The starting design is a nanobody that lays its CDR3 loop against a largely helical surface of its target, a type II toxin-antitoxin system RelE/ParE family toxin from Segatella. All interfaces here are computer models, and their effects on binding are predicted rather than measured.

Target sequence: MAHIKLLDPFKKELRDMLIYTLAEFGVTSVNRFNKELDDIKHRLMLHPLSSPREPLLKRFHRPYHSAIIKENWKIIYRYDEANDLVIFVDLWDMRRSPRYLIRQFKRKL

Starting nanobody: EVQLVESGGGLVKPGGSLRLSCAASGFTFSDYQMAWFRQAPGKEREFVSAILTSGLRVYADSVKGRFTISRDNAKNSLYLQMNSLRAEDTAVYYCARDSTGIFSFLPSDFGYWGQGTLVTVSS

The two are predicted to dock like this:
């Protein structure tokens, strides 16, 4: 069973989104989101490659995958097979320009 | 070793008040989100209130306006002032510390718990 590792860009976006969710929709909505996140983590621990390759990042040699959460957000992750790690690298708002996502990943490479 | 010790529980009539305390040790208290949860007989543990490192206070809808969470970082202590108590507030109350670094109010995201203090609200 793979382990989950959360990178700082993912954690920051998650915190910002959850603070917004708390302010707009309350505690129940925060808990519902975190439960959905936990379900995705569990699936990926058992099946690291079960979410599709991210089309916007196919230009990079390293294979990135994405899982949709809360309809308009993607968890961007990669699987480190050698260490059996699912690495959450970013939480992406699908309504933002694709150029911004691609630029962020050029910097990480 | 992380330790959380609750106190202040007891028997109170409806409409009464109690103040719960949680003494924390074994960690840098001001660095962590702290929370109160409760468990009524035959029910799952449920969220009551949290106070974030920023000082933001959060309440379950069922206690909003009646309960006030606070913390004293100098005394490593967490408090819950409970006013206008109802029979439905009868439960064991638990102090908890966040373990994940993720902003959450689910019991599964808290790794450290006290032993609990019983609050009974009865006519």
């Amino acid at each position: 069973m793979a382990h989950i590792k959360l990178l700082d860009p993912f954690k920051k976006e998650l915190r910002d989104m959850l603070i917004y969710t708390l302010a707009e929709f309350g505690v129940t909505s925060v808990n519902r989101f975190n439960k959905e996140l936990d379900d995705i983590k569990h699936r990926l621990m058992l099946h690291p490659l079960s979410s599709p390759r991210e089309p916007l990042l196919k230009r990079f040699h390293r294979p990135y995958h994405s899982a949709i959460i809360k309809e308009n957000w993607k968890i961007i992750y990669r699987y480190d097979e050698a260490n059996d790690l699912v690495i959450f690298v970013d939480l992406w708002d699908m309504r933002r320009s694709p150029r911004y996502l691609i630029r962020q990943f050029k910097r990480k490479l | 070793e992380v330790q959380l010790v609750e106190s202040g529980g007891g028997l109170v009539k409806p409409g009464g008040s109690l103040r719960l305390s949680c003494a924390a040790s074994g960690f840098t208290f001001s660095d962590y989100q702290m929370a109160w949860f409760r468990q009524a007989p035959g029910k799952e543990r449920e969220f009551v209130s949290a106070i974030l490192t920023s000082g933001l206070r959060v309440y379950a809808d069922s206690v909003k306006g009646r309960f006030t969470i606070s913390r004293d970082n100098a005394k490593n202590s967490l408090y819950l002032q409970m006013n206008s108590l109802r029979a439905e507030d009868t439960a064991v109350y638990y102090c908890a510390r966040d373990s994940t670094g993720i902003f959450s109010f689910l019991p599964s995201d808290f790794g450290y718990w006290g032993q609990g203090t019983l609050v009974t609200v009865s006519s």

Residues are numbered sequentially along each chain, without an antibody numbering scheme. In CDR3, I102 rests on target L6 and L14, while F103 and F105 cover a hydrophobic patch formed by target L18, I19, L22, V27 and V30. Binder F47, in the framework, and V58, in CDR2, meet target V27 and L22 respectively. The loop also hydrogen-bonds to target N31 and N34, and places its D109 near target D38.

The first variant is F105T. The original ring lies against target L22, V27 and V30, and its backbone hydrogen-bonds to target N31. Predicted affinity decreases, so the starting design remains the incumbent, the best design so far and the basis of the next variant. No reliable pose emerges, but threonine is probably too small and polar to cover this patch.

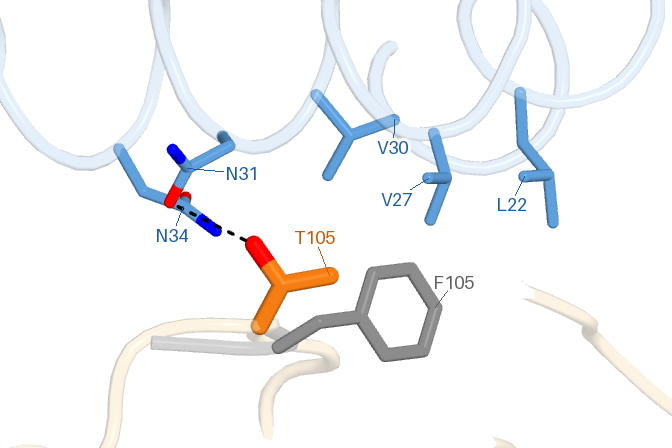
F105T beside target L22, V27, V30 and N31, with the old side chain in gray, the new one in orange and target residues in blue. Only one of the repeated predictions is pictured each time, with dashes for its possible hydrogen bonds; the description keeps to bonds found in a majority of the models.

L52M replaces a CDR2 leucine that only grazes target R15. Predicted affinity is essentially unchanged, and the leucine stays. Methionine finds no lasting contact, which suggests a peripheral position.

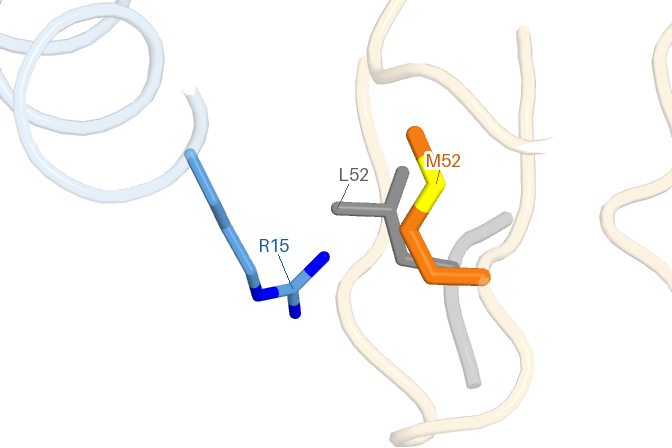
L52M near target R15.

I102W puts a large aromatic group where isoleucine meets target L6 and L14. The variant is about level with the incumbent in predicted affinity and is not kept. Tryptophan retains both contacts and reaches target L37 as well, but the added contact brings no evident benefit.

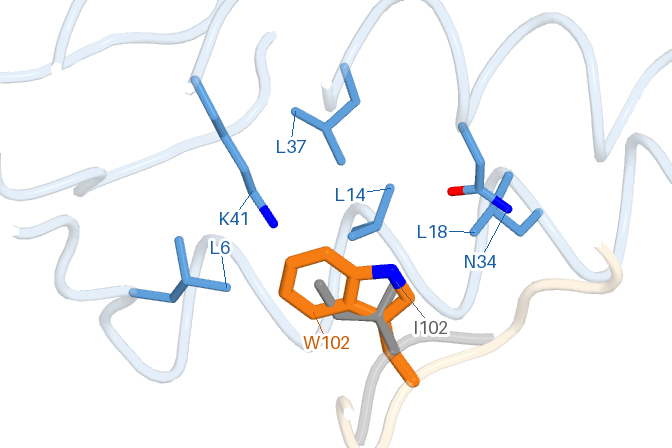
I102W with target L6, L14 and L37.

Binder L106 lies along target N31, N34 and K35. With L106F, predicted affinity decreases. The model settles on no dependable pose; a rigid ring may fit this stretch of helix less easily than leucine does.

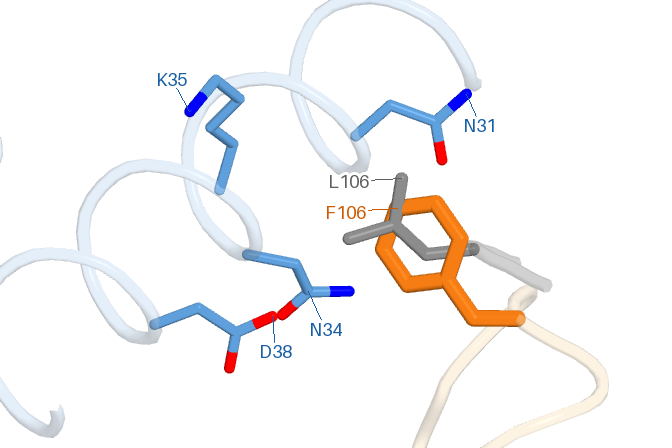
L106F alongside target N31, N34, K35 and D38.

F103L replaces a ring that touches target L18, I19, L22 and V30, at a position whose backbone bonds to target N34. Predicted affinity increases sharply, and this variant becomes the incumbent. Leucine keeps the backbone bond and the contacts with L18 and I19. Nearby, binder L106 now makes a backbone hydrogen bond to target N31, while binder I102 touches only target L14. The smaller side chain may let the loop seat more comfortably, even though it touches less of the target itself.

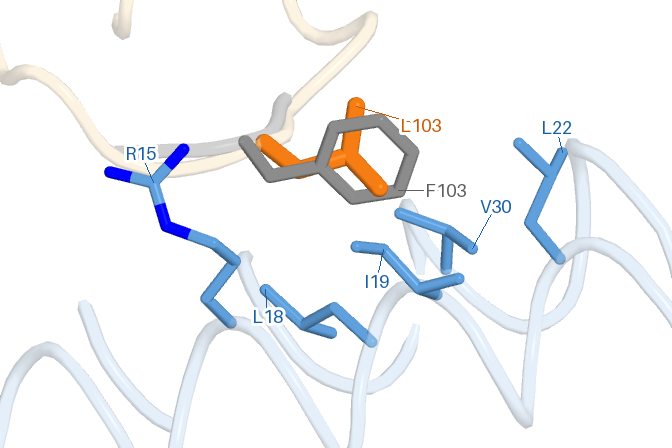
F103L among target L18, I19, L22 and V30.

The next variant pairs F105L, on the patch of target L22, V27 and V30, with D109G, which removes the negative charge beside target D38. A large decrease in predicted affinity follows, and the pose is uncertain. Loss of the ring would fit the result for F105T, although glycine could also loosen the loop.

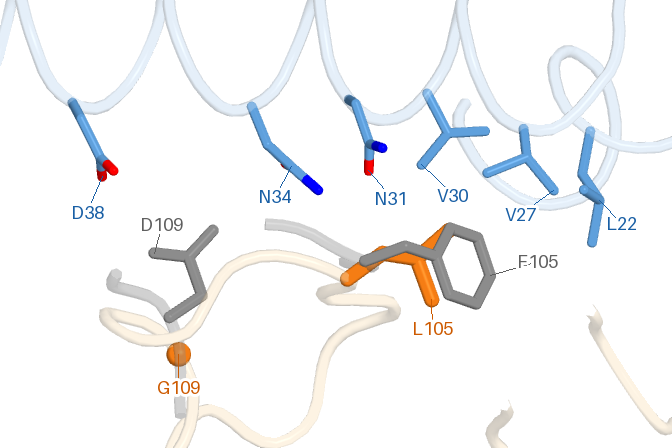
F105L and D109G with target L22, V27, V30 and D38.

L103I and L106I exchange two leucines for their isomer, the first on target L18 and I19, the second on target N31, N34 and K35. Predicted affinity decreases. Both isoleucines keep these neighbours, but binder position 106 loses its backbone bond to N31. Branching closer to the backbone may disturb the loop, though neither replacement is tested alone.

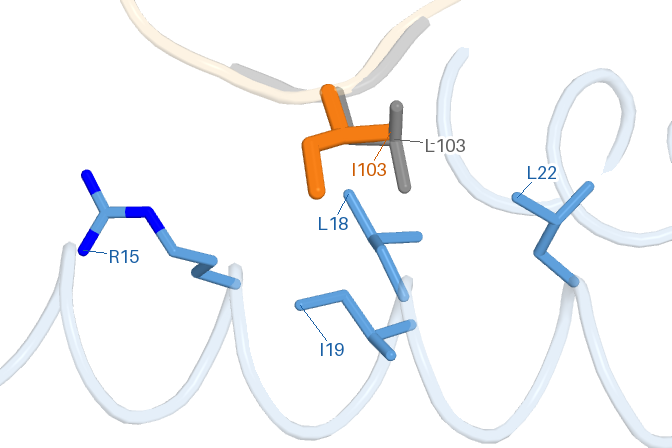
L103I next to target L18 and I19.

I102T brings a smaller, more polar side chain to the contact with target L14. Predicted affinity holds steady, and the incumbent stands. Threonine still touches L14, so this contact does not appear to require isoleucine.

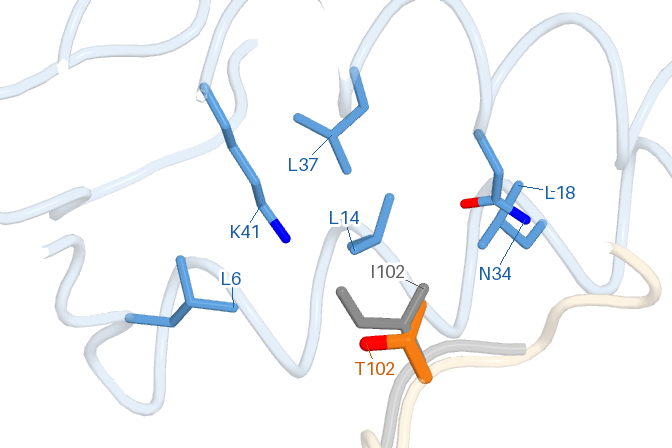
I102T with target L6, L14 and L18.

I102L, at the same contact, is combined with S104T, which alters a serine hydrogen-bonded to target N34. Together they decrease predicted affinity greatly and leave no trustworthy pose. Since binder position 102 tolerates other replacements, suspicion falls on the extra methyl group at 104, but the pair does not prove it.

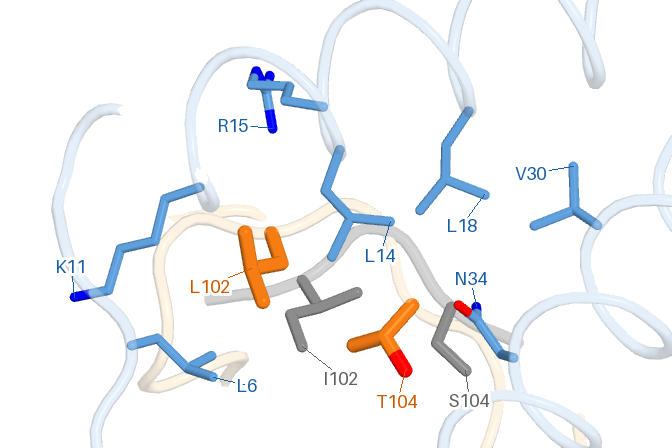
I102L and S104T near target L14, V30 and N34.

F105H offers target L22, V27 and V30 an imidazole in place of the phenyl ring. Predicted affinity decreases steeply. The binder cannot be placed with confidence, and a plausible reason is that a smaller, polar ring is a poor partner for these aliphatic side chains.

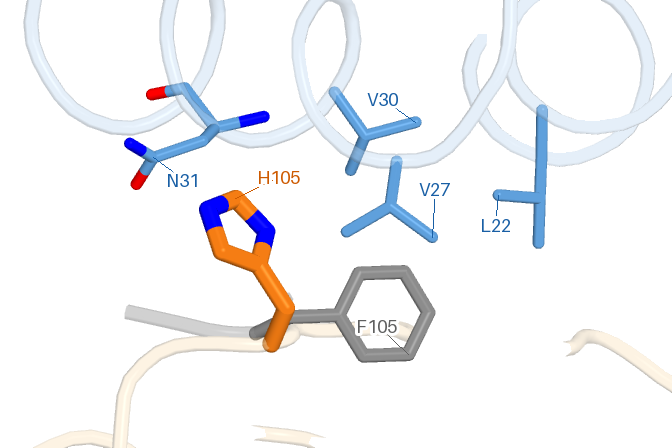
F105H facing target L22, V27 and V30.

F105W presents the same three target residues with a larger ring system. Here too the decrease in predicted affinity is large, with no well-defined pose. Tryptophan may be too bulky; aromatic character alone does not seem to satisfy this site.

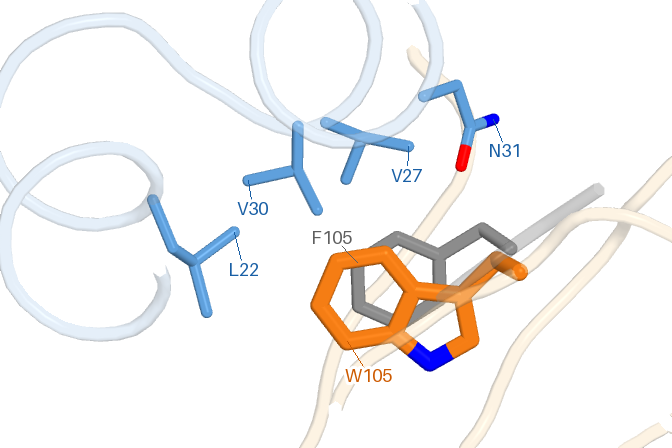
F105W facing target L22, V27 and V30.

S104D puts a carboxylate on the residue that bonds to target N34, while D109E lengthens the acidic side chain near target D38. Predicted affinity decreases markedly. There is no reliable pose to inspect, but added negative charge near D38, or crowding at binder position 104, could be responsible.

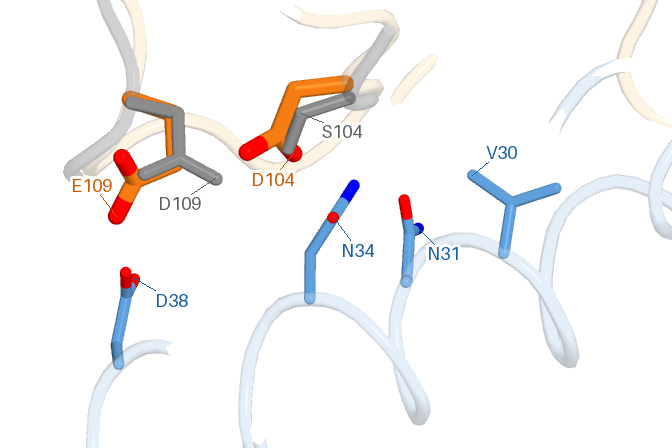
S104D and D109E with target N31, N34 and D38.

L56A shortens a CDR2 residue that brushes target L22, and F105L accompanies it at the contact with target L22, V27 and V30. The result is a large decrease in predicted affinity and an unresolved pose. Both variants containing F105L fare alike, which points toward the missing ring without isolating it.

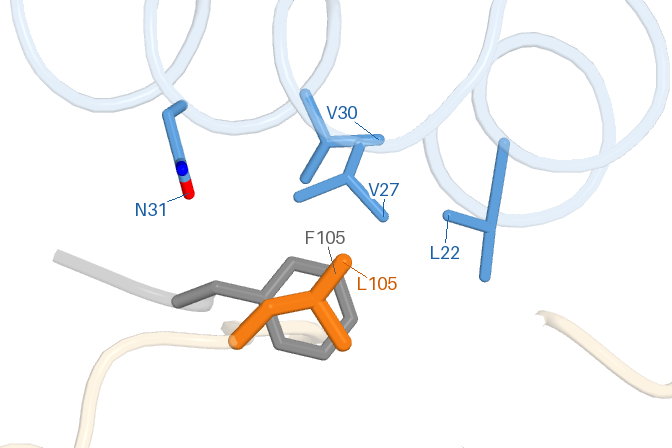
F105L against target L22, V27 and V30.

I102A trims the side chain on target L14 to a methyl group. Predicted affinity scarcely moves, and isoleucine is retained. Alanine has no persistent contact with the target, so packing at this position probably contributes little.

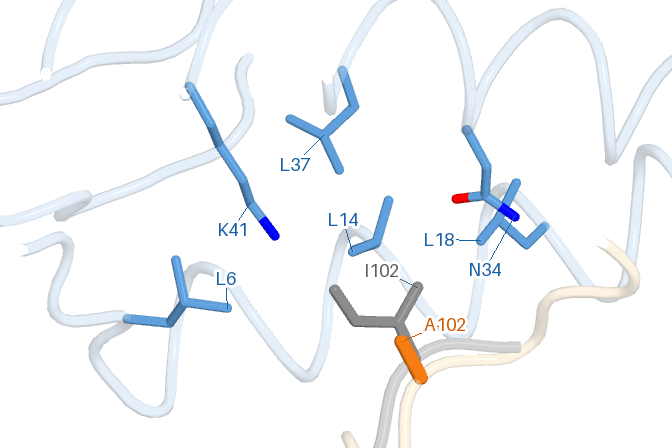
I102A near target L6, L14 and L37.

S108E and D109H change two neighbours of target D38: a serine that touches it lightly and an aspartate that shares its charge. Predicted affinity increases greatly, and both replacements join F103L in the incumbent. Binder H109 hydrogen-bonds to D38 and rests against target N34, whereas binder E108 has no stable partner on the target. Exchanging repulsion for a hydrogen bond is the likely explanation, though an indirect contribution from E108 cannot be excluded.

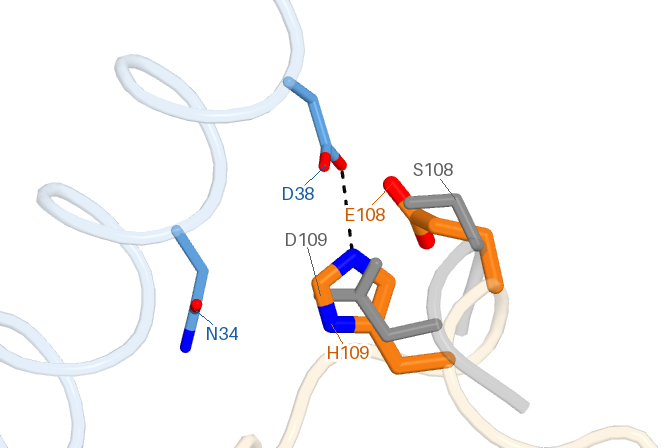
S108E and D109H beside target N34 and D38.

L106N makes the side chain along target N31, N34 and K35 polar, and H109R replaces the histidine that meets target N34 and D38. Predicted affinity decreases sharply. Asparagine keeps the backbone bond to N31 but loses the leucine's packing. Arginine still touches N34 and forms a salt bridge with D38, yet also approaches the positive charge of target K41. Lost packing, new repulsion or both may outweigh the salt bridge.

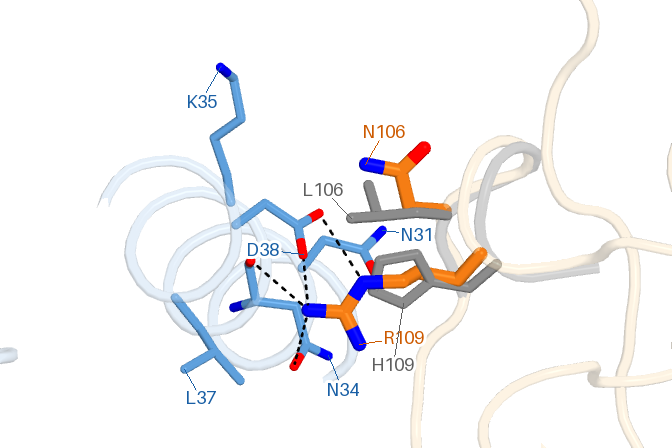
L106N and H109R with target N31, N34, K35 and D38.

S54D adds a charge at a CDR2 position with no regular target contact. There is no appreciable change in predicted affinity, and the replacement is not carried forward. Aspartate also fails to engage the target, which probably explains the indifference.

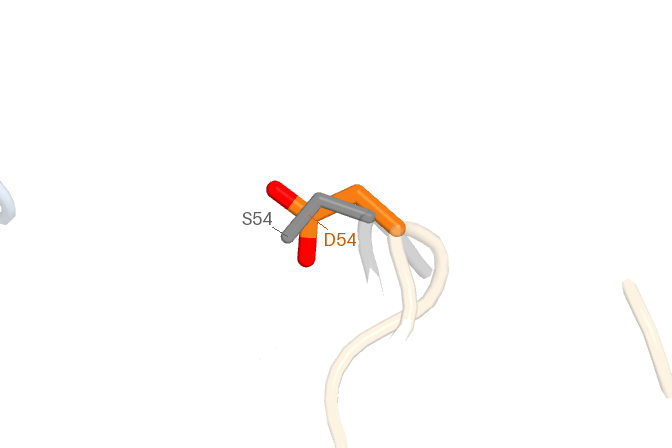
S54D, with no target residue close enough to be drawn.

The best design of the series carries F103L, S108E and D109H. Its interface is modelled with confidence, and its predicted affinity is far above that of the starting design.

Final nanobody: EVQLVESGGGLVKPGGSLRLSCAASGFTFSDYQMAWFRQAPGKEREFVSAILTSGLRVYADSVKGRFTISRDNAKNSLYLQMNSLRAEDTAVYYCARDSTGILSFLPEHFGYWGQGTLVTVSS

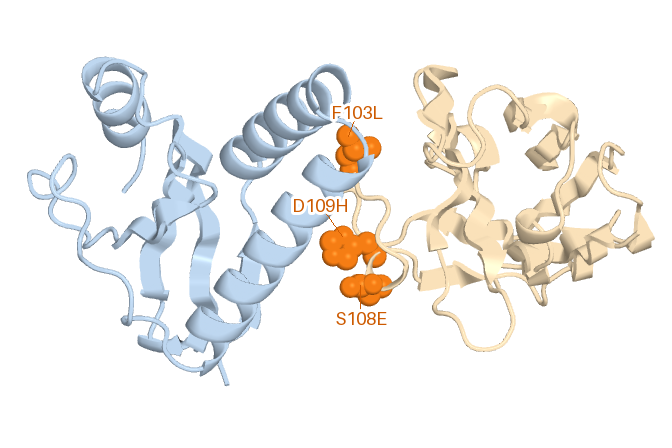
The whole final complex, with the target in pale blue, the binder in pale orange and the side chains that differ from the start as orange spheres.

Against this target, the predictions favor a CDR3 whose hydrophobic side chains closely match the helical surface. They prefer phenylalanine at binder position 105, on target L22, V27 and V30; leucine at 103, on target L18 and I19; and leucine at 106, along target N31, N34 and K35. These residues also supply backbone hydrogen bonds to the two target asparagines, while binder F47 and V58 add packing from outside the loop. Opposite target D38, the favored residue at 109 is a hydrogen-bonding histidine, tested only alongside binder E108.

Binder positions 52, 54 and 102 tolerate the single replacements tried, without gain. Serine is the safer choice at 104, since both variants that alter it lose predicted affinity, although its bond to target N34 is not among the final contacts. The predictions argue against smaller, larger or more polar side chains at 105 and against phenylalanine at 103 or 106. More tentatively, because the evidence comes from paired replacements, they disfavor isoleucine at both 103 and 106, a polar side chain at 106, and an acidic one at 109.